Scientist: The target is a BON domain-containing protein from Gammaproteobacteria: MSTQQSTREAITDGVITAKVRAALGEDSITASYDIRVETLAGIVELSGFVGTDIVRIEALHVTEHVHGVLRVQDLLDVRSCD

The starting antibody Fv has heavy (HC) and light (LC) chains, each numbered sequentially: VH: QVQLQESGPGLVKPSETLSLTCTVSGGSISNSYYEWGWIRQPPGKGLEWIGSIYHNGRAYYNPSLKSRVTISVDTSKNQFSLKMNSMTAADTAVYYCARDYSQITRGSGLVYLQYIDYWGQGTLVTVSS VL: QSALTQPPSVSGAPGQRVAISCTGSSANTGGGIRVHWYQQLPRTAPKLLIYGGSNRPSGVPDRFSGSQSGTSASLVITGLQPEDEADYFCQSYDSSTAATVFGTGTKVTVL

The predicted pose of the binder on its target:
């Protein structure tokens, strides 16, 4: 079914969102944060609060390596707890 | 009001590297909604996007130019730069720096807005022996 | 697709209406990808004219309007004025190449 219609553009934005959410939830550094994920045309926007720049950098790294992601927009807000 | 100003040599010899810097004033380069771009226009011809850079250092490039282009950002100087290797006569153009607004937003569904709201005045770069 | 297609030129008398088409593909003008327009007066940098398909930035006269449907966008100038003589470019994002793409450009001549 999908093979007769699928080519280089088989991965939809919904699938990308699900994979990014899963990848962030499986990563030990990012898993504890409620990171909002929205995808359009392979562009993934990350938003929400994270505790440190280390978490922010890891979230971007994890997201960039998900298949189908073309660009990542970093709208994460780092909230330092000291 | 944000202003963008290109600086660099107006003449480059064939095979050499073009190096341009854009100085941003009236606003911070470190803003999540903006990318910082380079566009060129050969005399009498259309606009060609070269690439853009996000404040975290992540850059995106025109696939046709990617092998010889590097864009960088220096947030401490509020500047971003273009290097383009292996210049030829075909690279003679006016080079613009630009501020790109970039966001997924909601209209009647999700939409992607990526447009240039500020342009530099442009600098002519001639590639000649 | 490497560029959005525009007519090379359009013309009209003062007070008339002109329309400029911008034809792309599902990868760059379809779905939620919006088209933007720039006006380039002679020997100047381009200026944002329309963003998001149909929105006018502050200072752009309401005789400029934009629309977008399917894989095409349109810029309409009503009440054409001599100062509207310029080059006009559409622009979008191309999801197949992850690149910003411009239209081929349209010269508007006021007769």
């Amino acid at each position: 079914m999908s093979t007769q219609q699928s080519t280089r553009e088989a991965i939809t934005d919904g699938v990308i969102t699900a994979k990014v959410r899963a990848a962030l939830g499986e990563d030990s550094i990012t898993a504890s944060y409620d990171i909002r994920v929205e995808t359009l045309a392979g562009i993934v926007e990350l938003s929400g609060f994270v505790g440190t720049d280390i978490v922010r950098i890891e979230a971007l790294h994890v997201t960039e390596h998900v298949h189908g992601v073309l660009r990542v927009q970093d709208l994460l807000d780092v909230r330092s707890c000291d | 009001q944000v202003q963008l100003q290109e600086s660099g040599p107006g003449l480059v010899k064939p095979s050499e590297t073009l190096s341009l810097t854009c100085t941003v004033s009236g606003g911070s380069i470190s803003n999540s909604y903006y990318e910082w771009g380079w566009i060129r226009q050969p005399p009498g011809k259309g606009l060609e996007w070269i690439g853009s850079i996000y404040h975290n250092g992540r850059a995106y490039y025109n696939p046709s130019l990617k092998s010889r282009v590097t864009i960088s950002v220096d947030t401490s100087k509020n500047q971003f730069s273009l290097k383009m290797n292996s210049m030829t006569a075909a690279d003679t153009a006016v080079y613009y720096c630009a501020r790109d607004y970039s966001q997924i937003t909601r209209g009647s569904g999700l939409v992607y807005l990526q447009y240039i709201d500020y342009w530099g005045q442009g600098t002519l770069v001639t590639v000649s022996s | 697709q490497s560029a959005l297609t525009q007519p090379p030129s359009v013309s009209g008398a003062p007070g008339q209406r002109v329309a400029i088409s911008c034809t792309g593909s599902s990868a760059n003008t379809g779905g939620g990808i919006r088209v933007h327009w720039y006006q380039q007066l002679p020997r100047t940098a381009p200026k944002l004219l329309i963003y998001g398909g149909s929105n006018r930035p502050s200072g752009v006269p309401d005789r400029f309007s934009g629309s977008q449907s399917g894989t095409s966008a349109s810029l309409v100038i009503t009440g054409l004025q001599p100062e509207d003589e310029a080059d006009y470019f559409c622009q979008s994002y191309d999801s197949s190449t992850a690149a910003t793409v411009f239209g081929t450009g349209t010269k508007v001549t006021v007769l």

Colleague: All structures and binding outcomes here are computed predictions, not experimental measurements.

Scientist: How do you rate HC p.Tyr33Arg, HC p.Tyr112Trp and LC p.Tyr93Arg together: helpful, harmful or neutral?

Colleague: Harmful, by prediction, so the starting design remains our template. In it, HC Tyr33 rests against target Leu75, HC Tyr112 against target Ile43, and LC Tyr93 against target Ile43 and Arg71. The variant cannot be placed reliably, but arginines plausibly suit these hydrophobic and positive neighbours poorly.

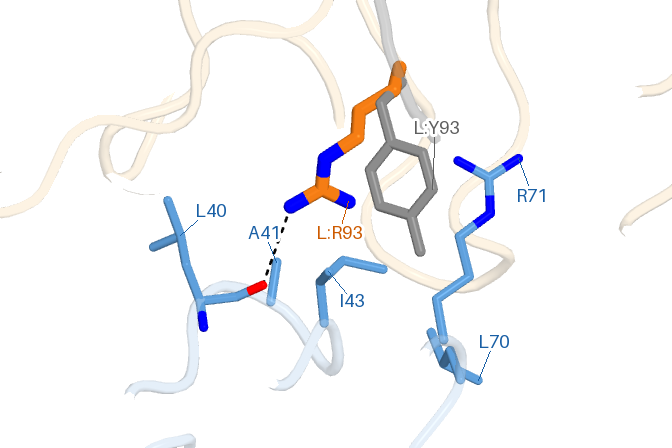
LC p.Tyr93Arg is shown near target Ile43 and Arg71, with the old side chain gray, the new one orange and target residues blue. The close-ups each come from a single predicted structure, whose polar contacts are dashed; a bond that most other predictions lack is treated as absent in the text.

Scientist: What is your best estimate for HC p.Tyr54Phe, HC p.Tyr60Trp and LC p.Ser96Trp: stronger, weaker or preserved binding?

Colleague: Weaker, by this estimate, and the template stays. HC Tyr54 touches target Asp74 and hydrogen-bonds to its backbone, HC Tyr60 lies against target Arg71, and LC Ser96 has no stable contact. The tryptophans may be too bulky, though the variant's position is too uncertain to tell.

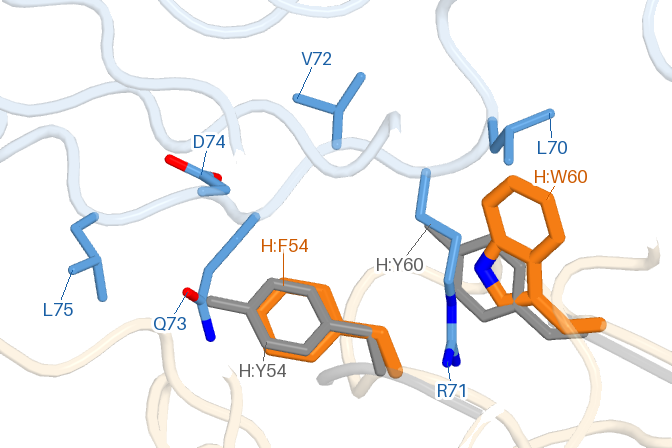
HC p.Tyr60Trp and HC p.Tyr54Phe are shown beside target Arg71, Gln73 and Asp74.

Scientist: Does combining HC p.Glu35Thr, HC p.Ser102Asp and HC p.Leu110Tyr favour or disfavour binding?

Colleague: It is predicted to do neither, so none is kept. HC Thr35 loses the salt bridge to target Arg71. HC Asp102 retains a backbone hydrogen bond to target Gln73 and adds further hydrogen bonding there, while HC Tyr54 also meets that glutamine. HC Tyr110 leans on target Glu38, which leucine only grazes. Gains and losses may cancel.

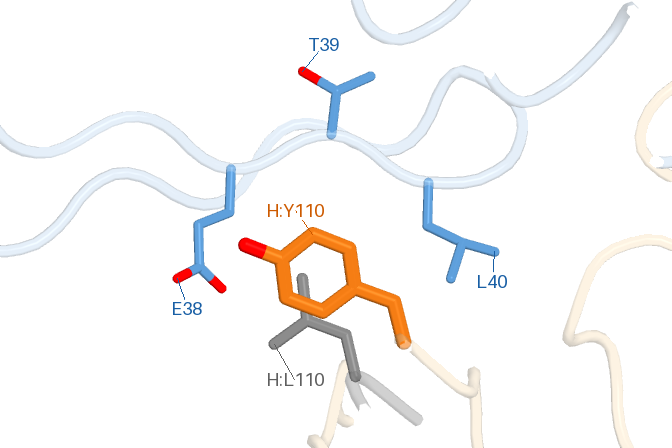
HC p.Leu110Tyr is shown with target Glu38, Thr39 and Leu40.

Scientist: Does the variant with HC p.Tyr33Phe, LC p.Gly32Lys and LC p.Ser95Arg enhance binding?

Colleague: No, modelled binding is about the same, and the template stands. HC Phe33 still covers target Leu75, suggesting the hydroxyl is dispensable. LC Lys32 reaches target Leu40, which glycine hardly meets. LC Arg95 keeps the contact with target Ala41 and adds a salt bridge to target Asp13, while HC Arg106 pairs with target Glu45. The contacts don't explain why these additions bring no benefit.

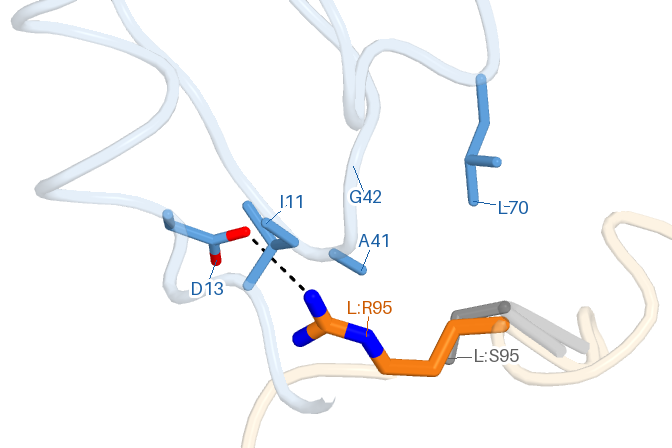
LC p.Ser95Arg is shown with target Asp13 and Ala41.

Scientist: Is it true that HC p.Arg58Glu, HC p.Gln103Lys and LC p.Ser95Ile together bind differently from the template?

Colleague: Yes, predicted binding is poorer, so we leave them. In the template, HC Arg58 forms a salt bridge with target Glu64, HC Gln103 skims target Glu45 and Gln73, and LC Ser95 sits against target Ala41. No dependable pose emerges, but a glutamate facing target Glu64 would probably be repelled.

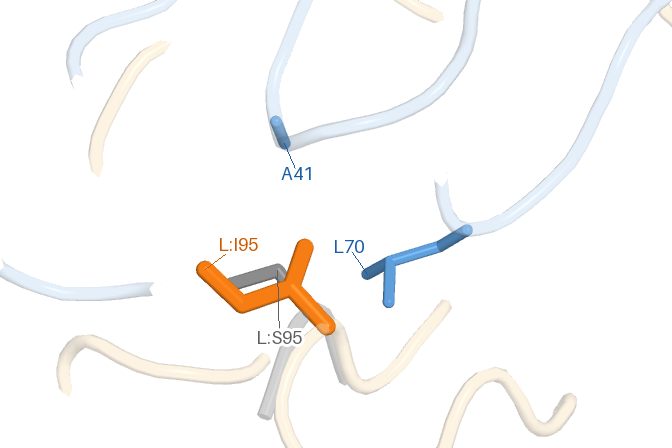
LC p.Ser95Ile is shown near target Ala41 and Leu70.

Scientist: Would passing over HC p.Glu35Asp, HC p.Tyr112Ile and LC p.Tyr93Glu mean missing a better binder?

Colleague: No, drop them; computed binding declines sharply. The template's HC Glu35 pairs with target Arg71, and both tyrosines cover target Ile43. The new contacts are uncertain. I suspect that removing both rings and putting a charge beside that hydrophobic residue is costly, since losing the HC Glu35 bridge is tolerated in the third step.

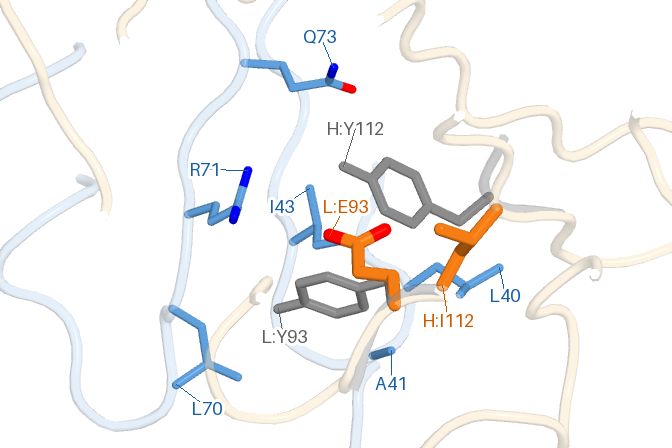
LC p.Tyr93Glu and HC p.Tyr112Ile are laid onto the template's pose near target Ile43 and Arg71.

Scientist: Rate HC p.Tyr60Thr, HC p.Gln103Asp and HC p.Tyr112Ser: does this step help, hurt or do neither?

Colleague: It hurts predicted binding greatly, and the template holds. Small polar side chains replace the rings lying on target Arg71 and Ile43, and an acid replaces the glutamine near target Glu45. Lost packing and charge repulsion are both plausible, but there is no trustworthy pose to confirm either.

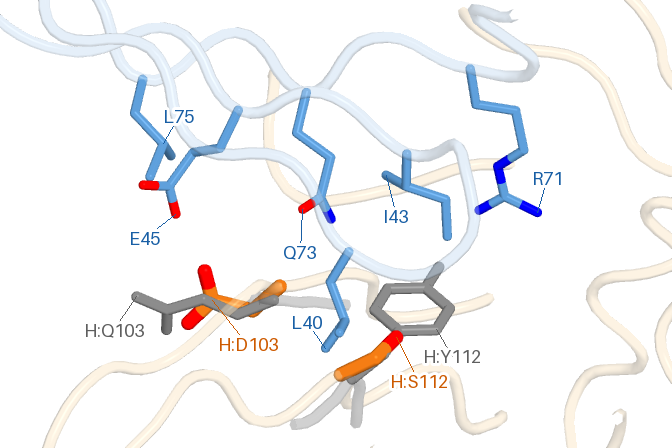
HC p.Tyr112Ser and HC p.Gln103Asp are shown with target Ile43, Glu45 and Gln73.

Scientist: Would you estimate that HC p.Glu35Pro, HC p.Arg58Lys and HC p.Leu110Pro strengthen, weaken or preserve binding?

Colleague: They roughly preserve it in the prediction, leaving the template unchanged. HC Pro35 gives up the bridge to target Arg71, whereas HC Lys58 maintains the one to target Glu64, suggesting either positive residue serves. HC Pro110 settles against target Leu40, which leucine only brushes. HC Tyr54 also gains a hydrogen bond to target Gln73, and HC Ile104 a backbone hydrogen bond to target Glu45.

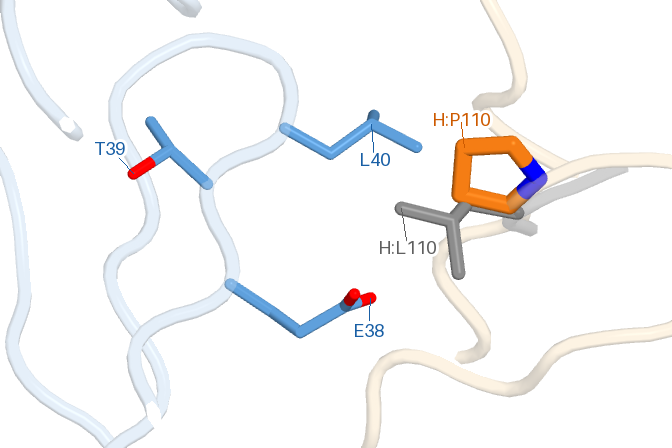
HC p.Leu110Pro is shown beside target Glu38, Thr39 and Leu40.

Scientist: Comment on whether HC p.Ser52Thr, HC p.Tyr60His and LC p.Ser95Phe favour or disfavour binding.

Colleague: They disfavour it, as modelled, and are set aside. Beforehand, HC Ser52 grazes target Arg71, HC Tyr60 presses against it, and LC Ser95 meets target Ala41. Histidine may cover the arginine less well, or phenylalanine may crowd the alanine; the variant's placement is unresolved.

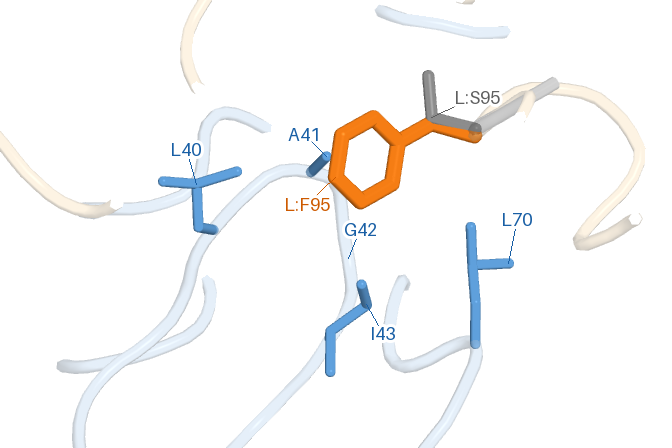
LC p.Ser95Phe is laid onto the template's pose near target Ala41 and Leu70.

Scientist: Do HC p.Tyr33Trp, HC p.Arg58Pro and HC p.Tyr112Arg enhance binding?

Colleague: No, they are expected to reduce it greatly, so we keep the template. The original residues contact target Leu75, Glu64 and Ile43, respectively. Without a reliable pose I can only infer the cause: proline cannot form the salt bridge and may distort the loop, while arginine brings charge to a hydrophobic patch.

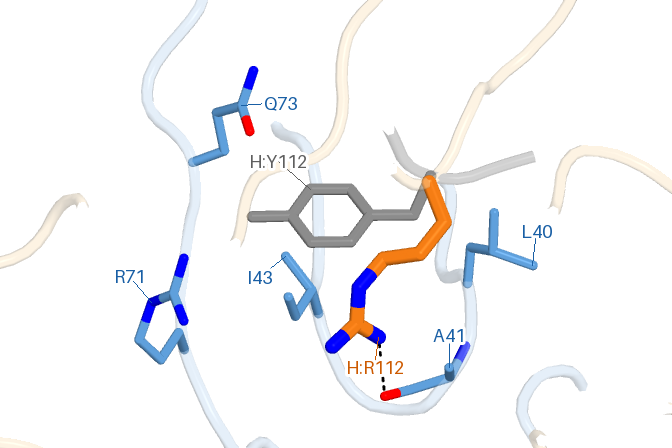
HC p.Tyr112Arg is shown with target Leu40, Ile43 and Arg71.

Scientist: Is it true that HC p.Tyr54Phe, HC p.Asp100Glu and HC p.Gln114Asn together bind differently from the template?

Colleague: Yes, predicted binding is far stronger, and this becomes the template. HC Phe54 trades tyrosine's hydrogen bond and packing at target Asp74 for packing against target Gln73, and HC Gln103 now rests on target Leu75. HC positions 100 and 114 make no stable contact before or after, though they might shape their loop. The phenylalanine also appears in the unfavourable second step, so I cannot credit it alone.

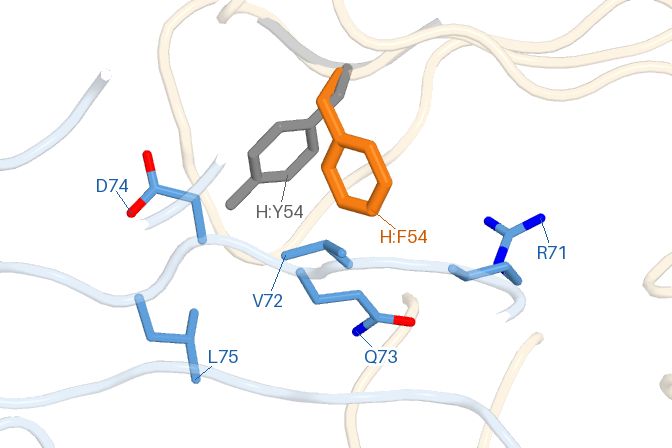
HC p.Tyr54Phe is shown with target Gln73, Asp74 and Leu75.

Scientist: Would passing over HC p.Arg58Asn, HC p.Gln103Glu and HC p.Ile104Val mean missing a better binder?

Colleague: No, discard them; modelled binding falls far below the new template's. HC Asn58 offers target Glu64 a hydrogen bond in place of a salt bridge. HC Glu103 leaves target Leu75 and barely reaches target Gln73 and Glu45, perhaps repelled by the latter. The shorter HC Val104 retains contact with target Ile43 and Glu45 but loses target Leu40.

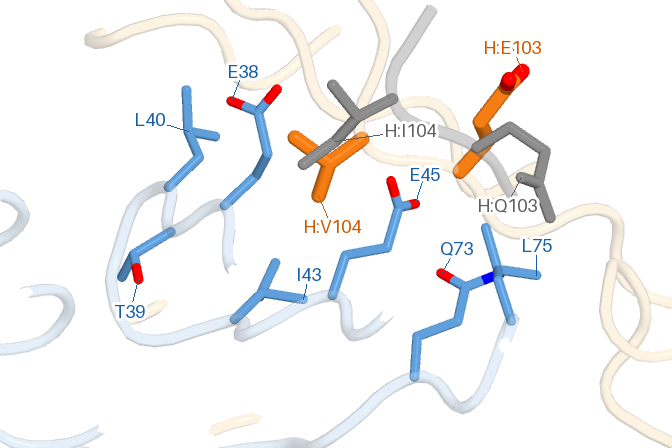
HC p.Ile104Val and HC p.Gln103Glu are shown with target Leu40, Ile43, Glu45 and Leu75.

Scientist: How would you rate HC p.Tyr112Thr with LC p.Tyr93Leu: helpful, harmful or neutral?

Colleague: Harmful to predicted binding, so neither is carried forward. HC Thr112 touches target Leu40 instead of Ile43, and LC Leu93 keeps target Ile43 but loses Arg71. Elsewhere, HC Ser102 loses a hydrogen bond to target Gln73, HC Gln103 leaves target Leu75, and HC Ile104 leaves target Ile43. New backbone hydrogen bonds, from HC Ser32 to target Gln73 and LC Ala98 to target Arg71, apparently cannot compensate. The rings may help seat their neighbours.

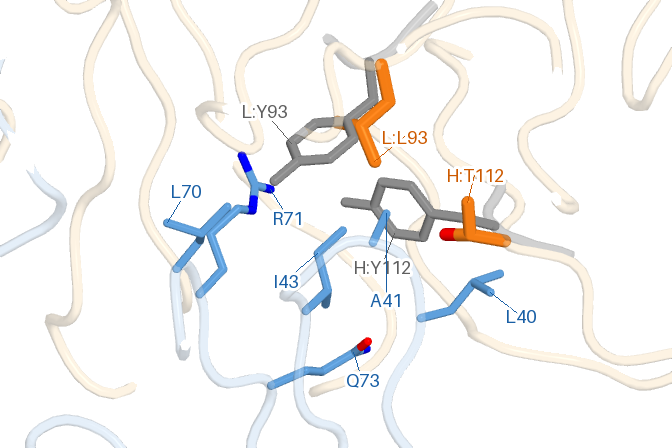
LC p.Tyr93Leu and HC p.Tyr112Thr are shown near target Leu40, Ile43 and Arg71.

Scientist: What is your estimate for HC p.Ser30Asn, HC p.Leu110Lys and LC p.Thr29Val: stronger, weaker or preserved binding?

Colleague: Stronger, by this estimate, and all three enter the template. Where leucine only skims the surface, HC Lys110 forms a salt bridge with target Glu38, hydrogen-bonds to the backbone of target Thr39 and lies along target Leu40. The other two positions have no stable contact either way. Lysine's long, positively tipped chain is the likeliest cause, consistent with the neutral steps carrying tyrosine or proline here, but no variant isolates it.

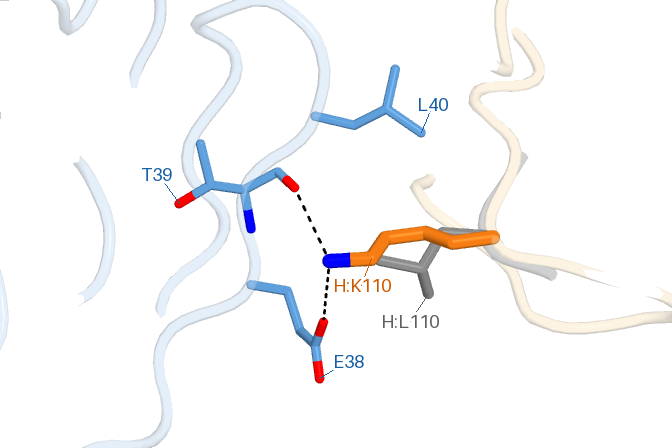
HC p.Leu110Lys is shown with target Glu38, Thr39 and Leu40.

Scientist: Does HC p.Tyr34Asn with HC p.Gln103Arg favour or disfavour binding?

Colleague: It favours predicted binding, and both are kept. In the template, HC Gln103 only brushes target Glu45, Gln73 and Leu75. Arginine lies against target Glu45 and Leu75 and forms a salt bridge with the glutamate. Target Gln73 gains a backbone hydrogen bond from HC Ser32 and loses a hydrogen bond from HC Ser102. Charge pairing probably helps, although HC position 34, without stable contact before or after, could act indirectly. Lysine at HC 103 appears in a losing step, where the accompanying HC p.Arg58Glu may mask any benefit.

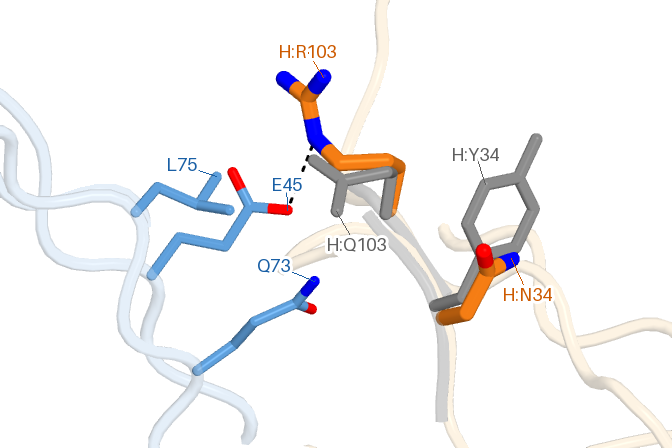
HC p.Gln103Arg and HC p.Tyr34Asn are shown with target Glu45, Gln73 and Leu75.

Scientist: Which design is best overall?

Colleague: This last template, which has a confidently modelled interface and is predicted to bind far better than the start. It carries HC p.Ser30Asn, p.Tyr34Asn, p.Tyr54Phe, p.Asp100Glu, p.Gln103Arg, p.Leu110Lys and p.Gln114Asn, plus LC p.Thr29Val.

Its sequence is: VH: QVQLQESGPGLVKPSETLSLTCTVSGGSINNSYNEWGWIRQPPGKGLEWIGSIFHNGRAYYNPSLKSRVTISVDTSKNQFSLKMNSMTAADTAVYYCAREYSRITRGSGKVYLNYIDYWGQGTLVTVSS VL: QSALTQPPSVSGAPGQRVAISCTGSSANVGGGIRVHWYQQLPRTAPKLLIYGGSNRPSGVPDRFSGSQSGTSASLVITGLQPEDEADYFCQSYDSSTAATVFGTGTKVTVL

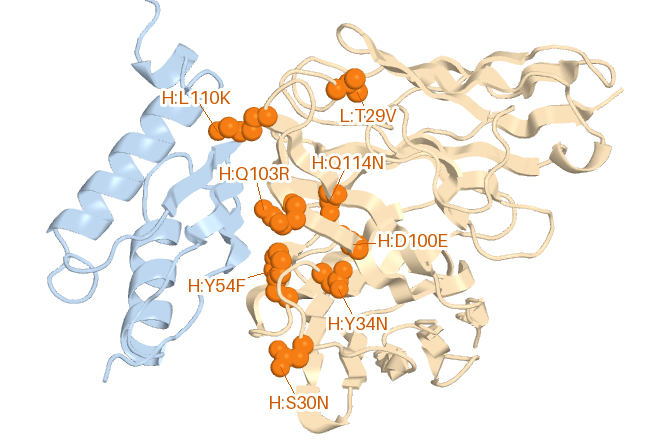
The whole final complex is shown with the target pale blue, the binder pale orange and side chains that differ from the start as orange spheres.

Scientist: What does this target want from a binder?

Colleague: The predictions favour long, positive side chains at HC 58, 103 and 110, facing target Glu64, Glu45 and Glu38, respectively. They also favour hydrophobic cover: HC Ile104 across target Leu40 and Ile43, HC Tyr112 and LC Tyr93 on target Ile43, HC Tyr60 on target Arg71, HC Phe54 on target Gln73, and tyrosine or phenylalanine at HC 33 on target Leu75.

They argue against acids at HC 58 or 103, and against replacing HC Tyr60, HC Tyr112 or LC Tyr93. Not every salt bridge seems to count, since variants losing the one to target Arg71 or adding one to target Asp13 fare about the same. Because the mutations always come in groups, each preference remains an inference.